Client: The target is YoeB, a putative mRNA interferase from Pseudomonadota. The site mixes greasy side chains with lysines and a strand's backbone. How can a nanobody cover the hydrocarbon while satisfying the polar groups?

Target: MRILKLTTNAKQELANWKQTNIKRYNKIKRMLEQICMTPKIGIGKPEALKYEWTGYWSRRIDRENRLVYRFDDNYIYLVQAKGHYPNPPDKSVM

Starting nanobody: QVQLVESGGGLVQAEGSLRLSCLVSGDLFDILTMGWYRQAPGKQREFVARILLLGITTYADSVRGRFTISKDNSKKTLYLQMGSLQPEDTAVYYCRLLNFGDYWGQGTQVTVSS

This is the structural model for those sequences.
Amino acid sequence: MRILKLTTNAKQELANWKQTNIKRYNKIKRMLEQICMTPKIGIGKPEALKYEWTGYWSRRIDRENRLVYRFDDNYIYLVQAKGHYPNPPDKSVM
Amino acid sequence: QVQLVESGGGLVQAEGSLRLSCLVSGDLFDILTMGWYRQAPGKQREFVARILLLGITTYADSVRGRFTISKDNSKKTLYLQMGSLQPEDTAVYYCRLLNFGDYWGQGTQVTVSS
Repeated sequence: MRILKLTTNAKQELANWKQTNIKRYNKIKRMLEQICMTPKIGIGKPEALKYEWTGYWSRRIDRENRLVYRFDDNYIYLVQAKGHYPNPPDKSVM
Repeated sequence: QVQLVESGGGLVQAEGSLRLSCLVSGDLFDILTMGWYRQAPGKQREFVARILLLGITTYADSVRGRFTISKDNSKKTLYLQMGSLQPEDTAVYYCRLLNFGDYWGQGTQVTVSS
């Protein structure tokens, strides 16, 4: 089972869910448990992301919200817990 | 901001028991991965026990079977139940967050006399 790591953004989004929508927070918690055990399999339609997000995966929280994460053999790195896929970086600023 | 406060240390006879507590201030306690570490005089801080998101526990070989880590989400408290204590268990015990940042408690002294 992998250890969950949180970015500052993901931590803030999870805290906001816990404060504002406990039902959704509890669903996200169950999803995180599955992600830590089987990062490619589980609820929320696991999907490998492409292009500038290659190496990241997503899970659907609801119609408008996704978990976005990457992983190695030891860790899950959760980078987003609210909103749809992040906009790609502006390509003119490569 | 998260704060970690250990308590429950003290002086105990060999073969005795203690329970350490770590009170966590802040959000998200129910998803935190936490652990206990210890530092004996003149030695590096060493791993003792860890509890993962699903309640899966891992122990250092030197304490397996004698120590039990647990969490109480309603009290935002991590515990270390220490049994069959030996003089070699004498150390300052620290709790730690493993999910983000480098958060440690201030430590609580455990002294085991023969």

Consultant: We can examine that mutant by mutant, judging each against the current lead. Every structure and binding effect here is computed, not measured. Mutations are always in the nanobody, and numbering is sequential along each chain.

Client: Leu32 in CDR1 has no steady contact with the target. Does binding get worse or better with Leu32Tyr?

Consultant: Better, the prediction says, so this becomes the current lead. Tyr32 has no steady contact either, though the nanobody's Asp27 gains a backbone hydrogen bond to target Lys18. The benefit may be indirect, through the shape of the loop.

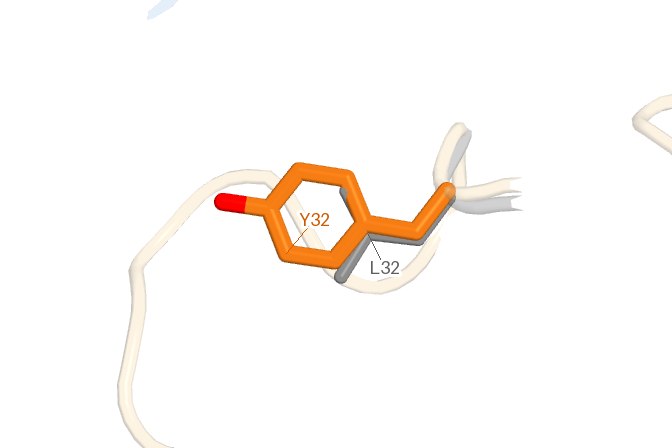
Leu32Tyr has no target residue near enough to draw; throughout the close-ups, old side chains are gray, new ones orange and target residues blue. The close-ups each come from a single predicted structure, whose polar contacts are dashed; a bond that most other predictions lack is treated as absent in the text.

Client: Leu28 in CDR1 lies against target Lys11, Leu14, Ala15 and Tyr25. Asn99 in CDR3 hydrogen-bonds to the backbone of target Leu4 and Leu6. How would you describe the impact of Leu28Tyr with Asn99Thr?

Consultant: Strongly negative, as modelled. Tyr28 has no steady contact, and Thr99 keeps the backbone bond to Leu6 but not the bond to Leu4. The ring may not fit and threonine may be too short, but their effects cannot be separated.

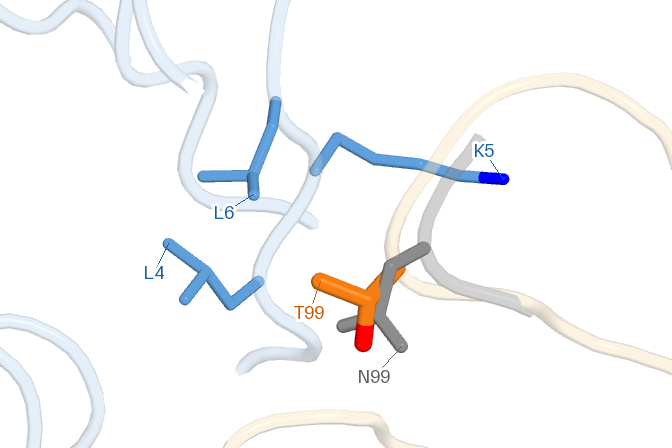
Asn99Thr beside target Leu4, Lys5 and Leu6.

Client: Asp30 in CDR1 forms salt bridges with target Lys18 and Lys29 and a hydrogen bond with target Tyr25. Is Asp30Met deleterious?

Consultant: Yes, severely so in the prediction, which yields no reliable complex. Methionine is uncharged and a poor hydrogen-bond acceptor, so it probably leaves those polar groups without a partner.

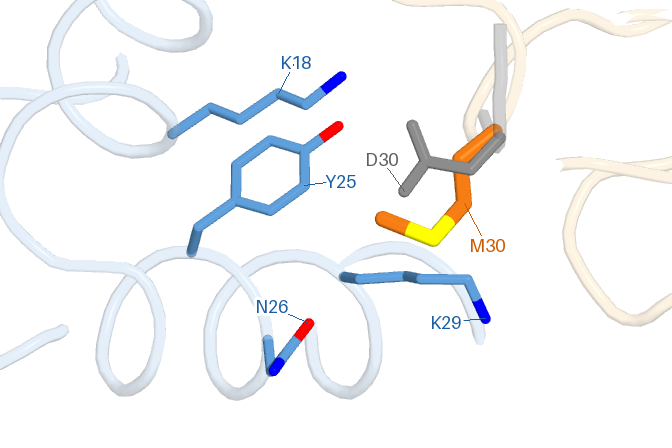
Asp30Met with target Lys18, Tyr25, Asn26 and Lys29.

Client: Leu28 occupies its patch around target Leu14, and Leu54 in CDR2 touches target Met1, Glu33 and Met37. Leu28Phe with Leu54Asp: keep or toss?

Consultant: Toss; predicted binding falls sharply, and the nanobody cannot be placed with confidence. Phenylalanine may crowd the patch, or aspartate may repel Glu33, or both.

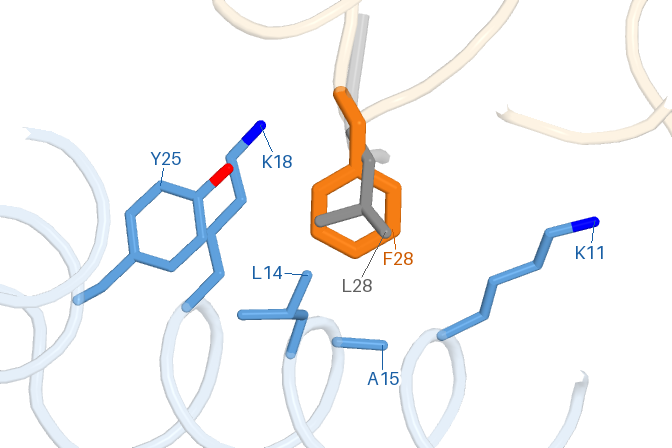
Leu28Phe with target Lys11, Leu14, Ala15, Lys18 and Tyr25.

Client: In CDR1, Ile31 touches target Lys29 and Thr33 touches target Ile3. Is binding worse or better with Ile31Phe and Thr33Val?

Consultant: Much worse, by prediction. Val33 still meets Ile3, and Phe31 adds target Leu14, Tyr25 and Leu32, but the nanobody's Asp30 loses its salt bridge to target Lys18. The ring may gain its contacts by displacing the loop, though valine could share the blame.

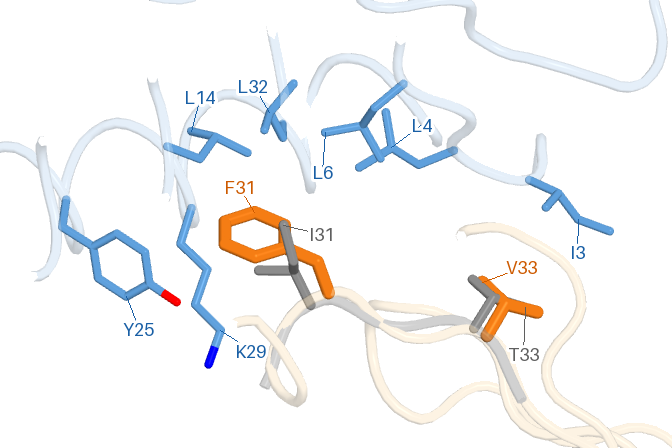
Ile31Phe and Thr33Val with target Ile3, Leu14, Tyr25, Lys29 and Leu32.

Client: What is the impact of Ile31Leu alone, at that same contact with target Lys29?

Consultant: Negative, in the model. Leu31 also reaches target Tyr25, but in CDR3, Leu98 and Asn99 lose their backbone bonds to target Lys5 and Leu6. Even an isomer seems to shift how the nanobody sits.

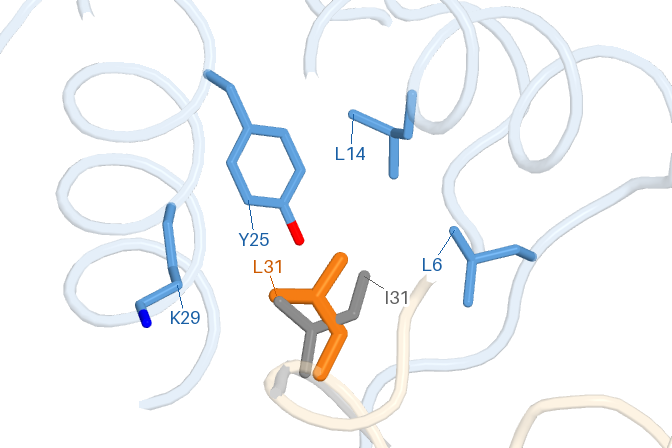
Ile31Leu with target Leu6, Leu14, Tyr25 and Lys29.

Client: Phe100 in CDR3 rests on target Leu6 and Lys11, and Leu28 also touches that lysine. Is Leu28Tyr with Phe100Trp deleterious?

Consultant: Yes, it is predicted to be highly deleterious, with no dependable binding arrangement. Enlarging both residues may overcrowd the area, although tryptophan's own effect is unknown.

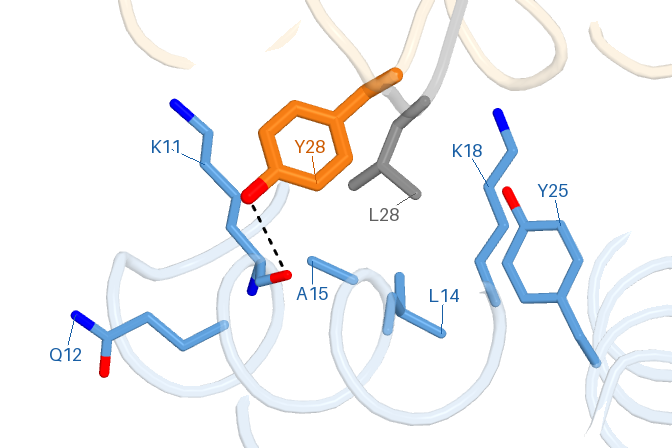
Leu28Tyr with target Lys11, Gln12, Leu14, Ala15, Lys18 and Tyr25.

Client: Again Leu28 is on its helical patch and Thr33 is on target Ile3. Leu28Ala with Thr33Val: keep or toss?

Consultant: Toss; computed binding is far worse. Ala28 holds only target Lys11, giving up Leu14, Ala15 and Tyr25, while Val33 stays on Ile3. An underfilled patch is plausible, but Thr33Val has now appeared in two poor mutants and is not cleared.

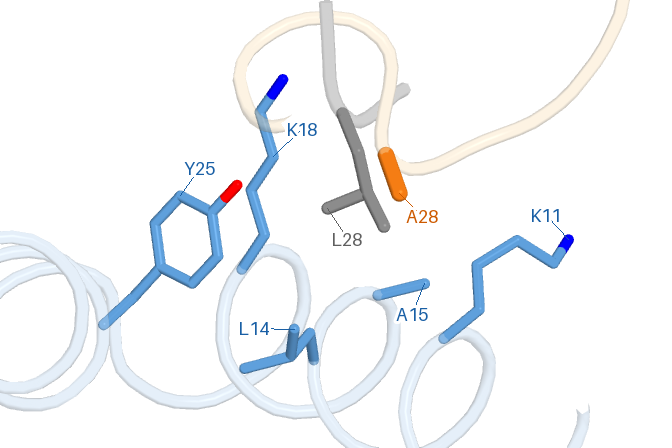
Leu28Ala with target Lys11, Leu14, Ala15, Lys18 and Tyr25.

Client: Asp27 in CDR1 hydrogen-bonds to target Gln19 and, through its backbone, to Lys18. Leu53 in CDR2 lies on target Leu32 and Glu33. Worse or better with Asp27Leu and Leu53Tyr?

Consultant: Worse, the model suggests. Leu27 trades the Gln19 bond for nonpolar contact with target Ala15, Lys18 and Gln19. Tyr53 adds hydrogen bonds to the backbone of target Lys29 and Glu33, while the nanobody's Leu54 leaves target Met37. The gains may not repay losing an acid near a lysine.

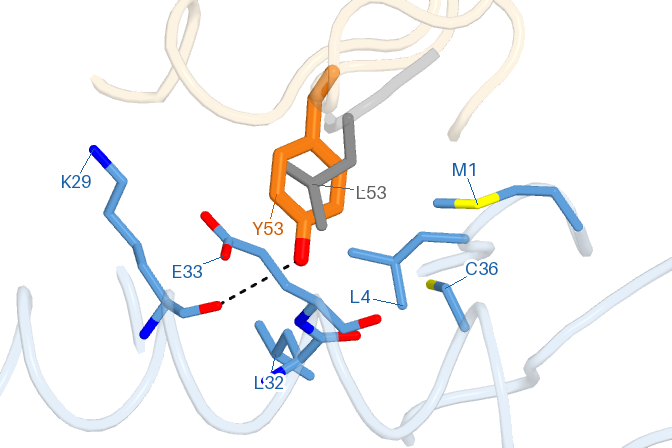
Leu53Tyr with target Met1, Leu4, Lys29, Leu32, Glu33 and Cys36.

Client: With Asp27 bonded to target Lys18 and Gln19, and Phe100 on target Leu6 and Lys11, what is the impact of Asp27Ser plus Phe100Ala?

Consultant: Negative, as predicted. Ser27 keeps only the backbone bond to Lys18. Ala100 gains a backbone bond to Lys11 but leaves Leu6. Losing either the acid or the ring's hydrophobic cover could account for it.

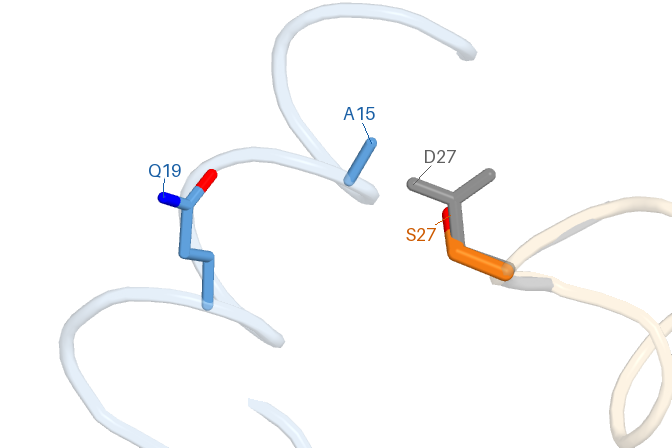
Asp27Ser with target Ala15 and Gln19.

Client: Met34 in CDR1 makes no steady target contact, and Ile56 in CDR2 touches target Met1. Is Met34Leu with Ile56Arg deleterious?

Consultant: No, it is predicted to be advantageous, and both mutations join Tyr32 in the current lead. Leu34 stays away from the target, Arg56 still touches Met1, and the nanobody's Asp27 loses its bond to target Gln19. These contacts do not explain the gain or show which mutation supplies it.

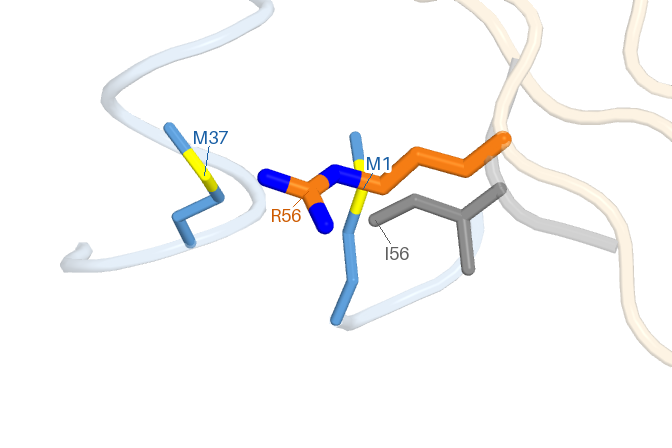
Ile56Arg with target Met1 and Met37.

Client: Ile31 still leans on target Lys29. Ile31Ala: keep or toss?

Consultant: Toss; modelled binding worsens. Ala31 only grazes target Leu4, Leu6 and Tyr25, and the nanobody's Asn99 loses its bond to the Leu4 backbone. Since leucine also falls short, isoleucine's shape probably matters along with its size.

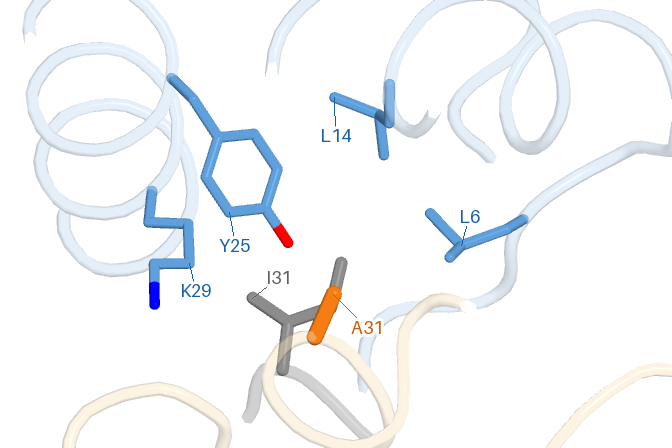
Ile31Ala with target Leu6, Leu14, Tyr25 and Lys29.

Client: Leu28 covers target Leu14 and its neighbours, and Asn99 bonds to the backbone of target Leu4 and Leu6. Worse or better with Leu28Asp and Asn99Phe?

Consultant: Far worse, computationally, and no credible complex emerges. Aspartate brings charge to a largely nonpolar patch, and phenylalanine's side chain cannot hydrogen-bond to the strand. Either might be enough.

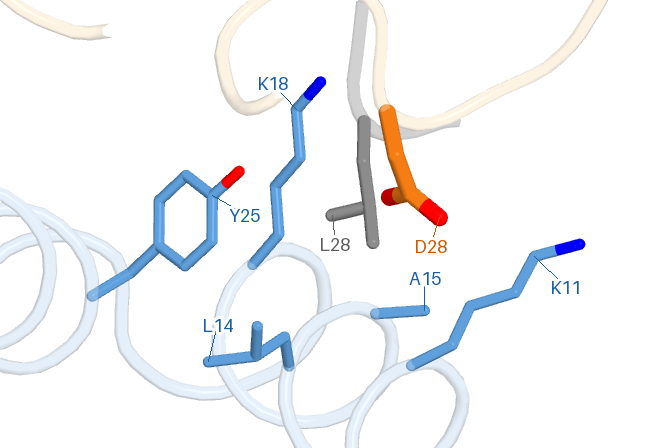
Leu28Asp with target Lys11, Leu14, Ala15, Lys18 and Tyr25.

Client: Asp27 now has just its backbone bond to target Lys18, while Asn99 holds the target strand. What is the impact of Asp27His with Asn99Leu?

Consultant: Very negative, in the prediction. His27 keeps that bond and adds one to target Gln19. Leu99 touches target Leu6 but makes no hydrogen bonds, and the nanobody's Leu98 loses its backbone bond to target Lys5. A loosened hold on the strand is the likelier cause, though histidine may contribute.

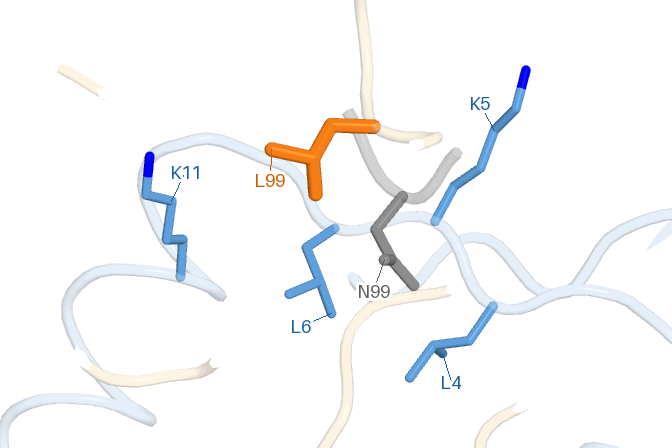
Asn99Leu with target Leu4, Lys5, Leu6 and Lys11.

Client: Leu54 now touches only target Glu33. Leu98 touches target Ile3 and bonds to Lys5 through its backbone. Is Leu54Ala with Leu98Val deleterious?

Consultant: No, it is expected to be advantageous, and both enter the current lead. Ala54 keeps Glu33, and Val98 keeps Ile3 without the Lys5 bond. Asn99 exchanges its earlier hydrogen bonds for a side-chain bond to the backbone of target Leu6. Asp30 and Ile31 gain packing against target Lys29 and Tyr25, respectively. Smaller side chains may let the nanobody settle better, but neither mutation can take sole credit.

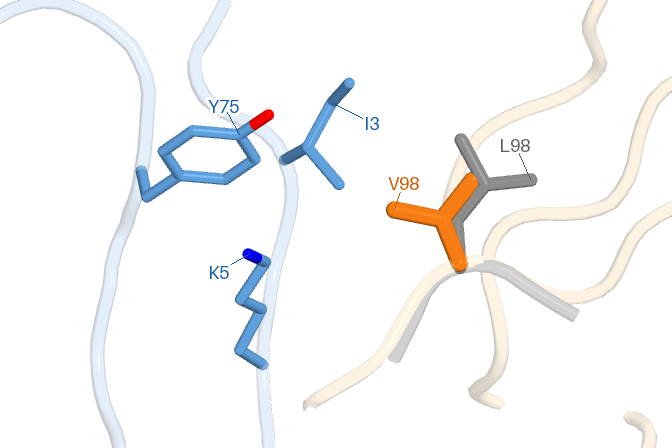
Leu98Val with target Ile3, Lys5 and Tyr75.

Client: In this lead, Tyr32 touches target Leu6, and Leu52 in CDR2 touches target Met1 and Ile3. Tyr32Asp with Leu52Val: keep or toss?

Consultant: Toss; predicted binding worsens. Asp32 has no steady contact, Val52 retains only Met1, and the nanobody's Phe100 comes off target Lys5 and Leu6. Reduced hydrophobic cover of the strand is a likely reason.

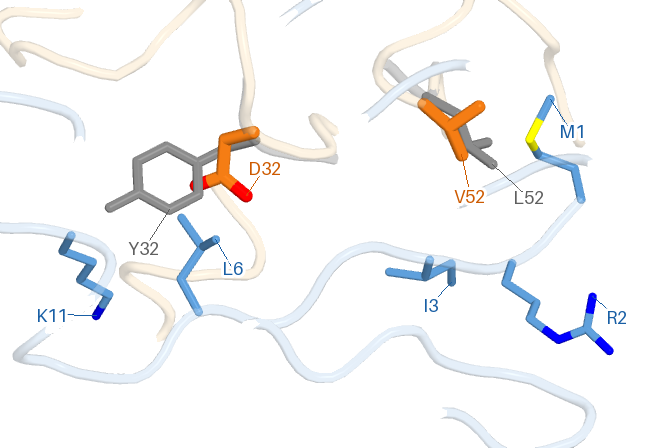
Leu52Val and Tyr32Asp with target Met1, Arg2, Ile3, Leu6 and Lys11.

Client: Which design is best overall?

Consultant: The one carrying Leu32Tyr, Met34Leu, Leu54Ala, Ile56Arg and Leu98Val. It is predicted to bind far better than the start, with a confidently modelled interface.

Final nanobody: QVQLVESGGGLVQAEGSLRLSCLVSGDLFDIYTLGWYRQAPGKQREFVARILLAGRTTYADSVRGRFTISKDNSKKTLYLQMGSLQPEDTAVYYCRLVNFGDYWGQGTQVTVSS

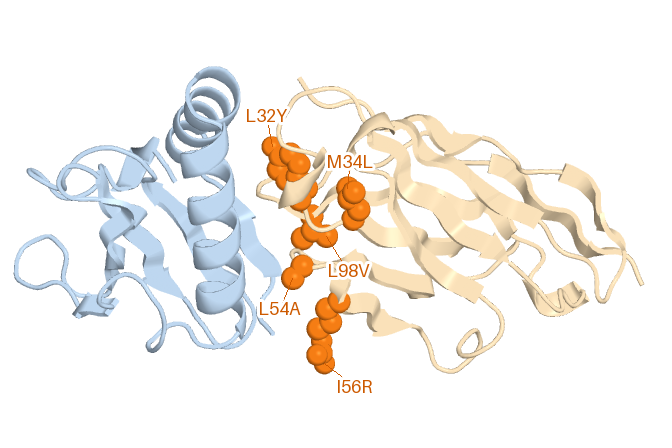
The whole final complex, with the target pale blue, the nanobody pale orange and the changed side chains as orange spheres.

Client: So what does this target want from a binder?

Consultant: On the helical side, the predictions favor an acid at nanobody position 30, facing target Lys18, Lys29 and Tyr25, with isoleucine beside it at 31. They also favor leucine at 28, against target Lys11, Leu14 and Tyr25, although its replacements always came with another mutation.

Along the target strand, they favor Tyr32 over Leu6 and, again on paired evidence, Asn99 for backbone hydrogen bonding, Phe100 over Leu6 and Leu52 over Met1 and Ile3. Smaller residues at 54 and 98 do well together, as do Leu34 and Arg56.

They argue against removing the charge at 30, putting rings, acids or very small residues at 28, resizing 31, or making 99 nonpolar. Extra contacts are a poor bargain when they appear to disturb the salt bridges or the hold on the strand.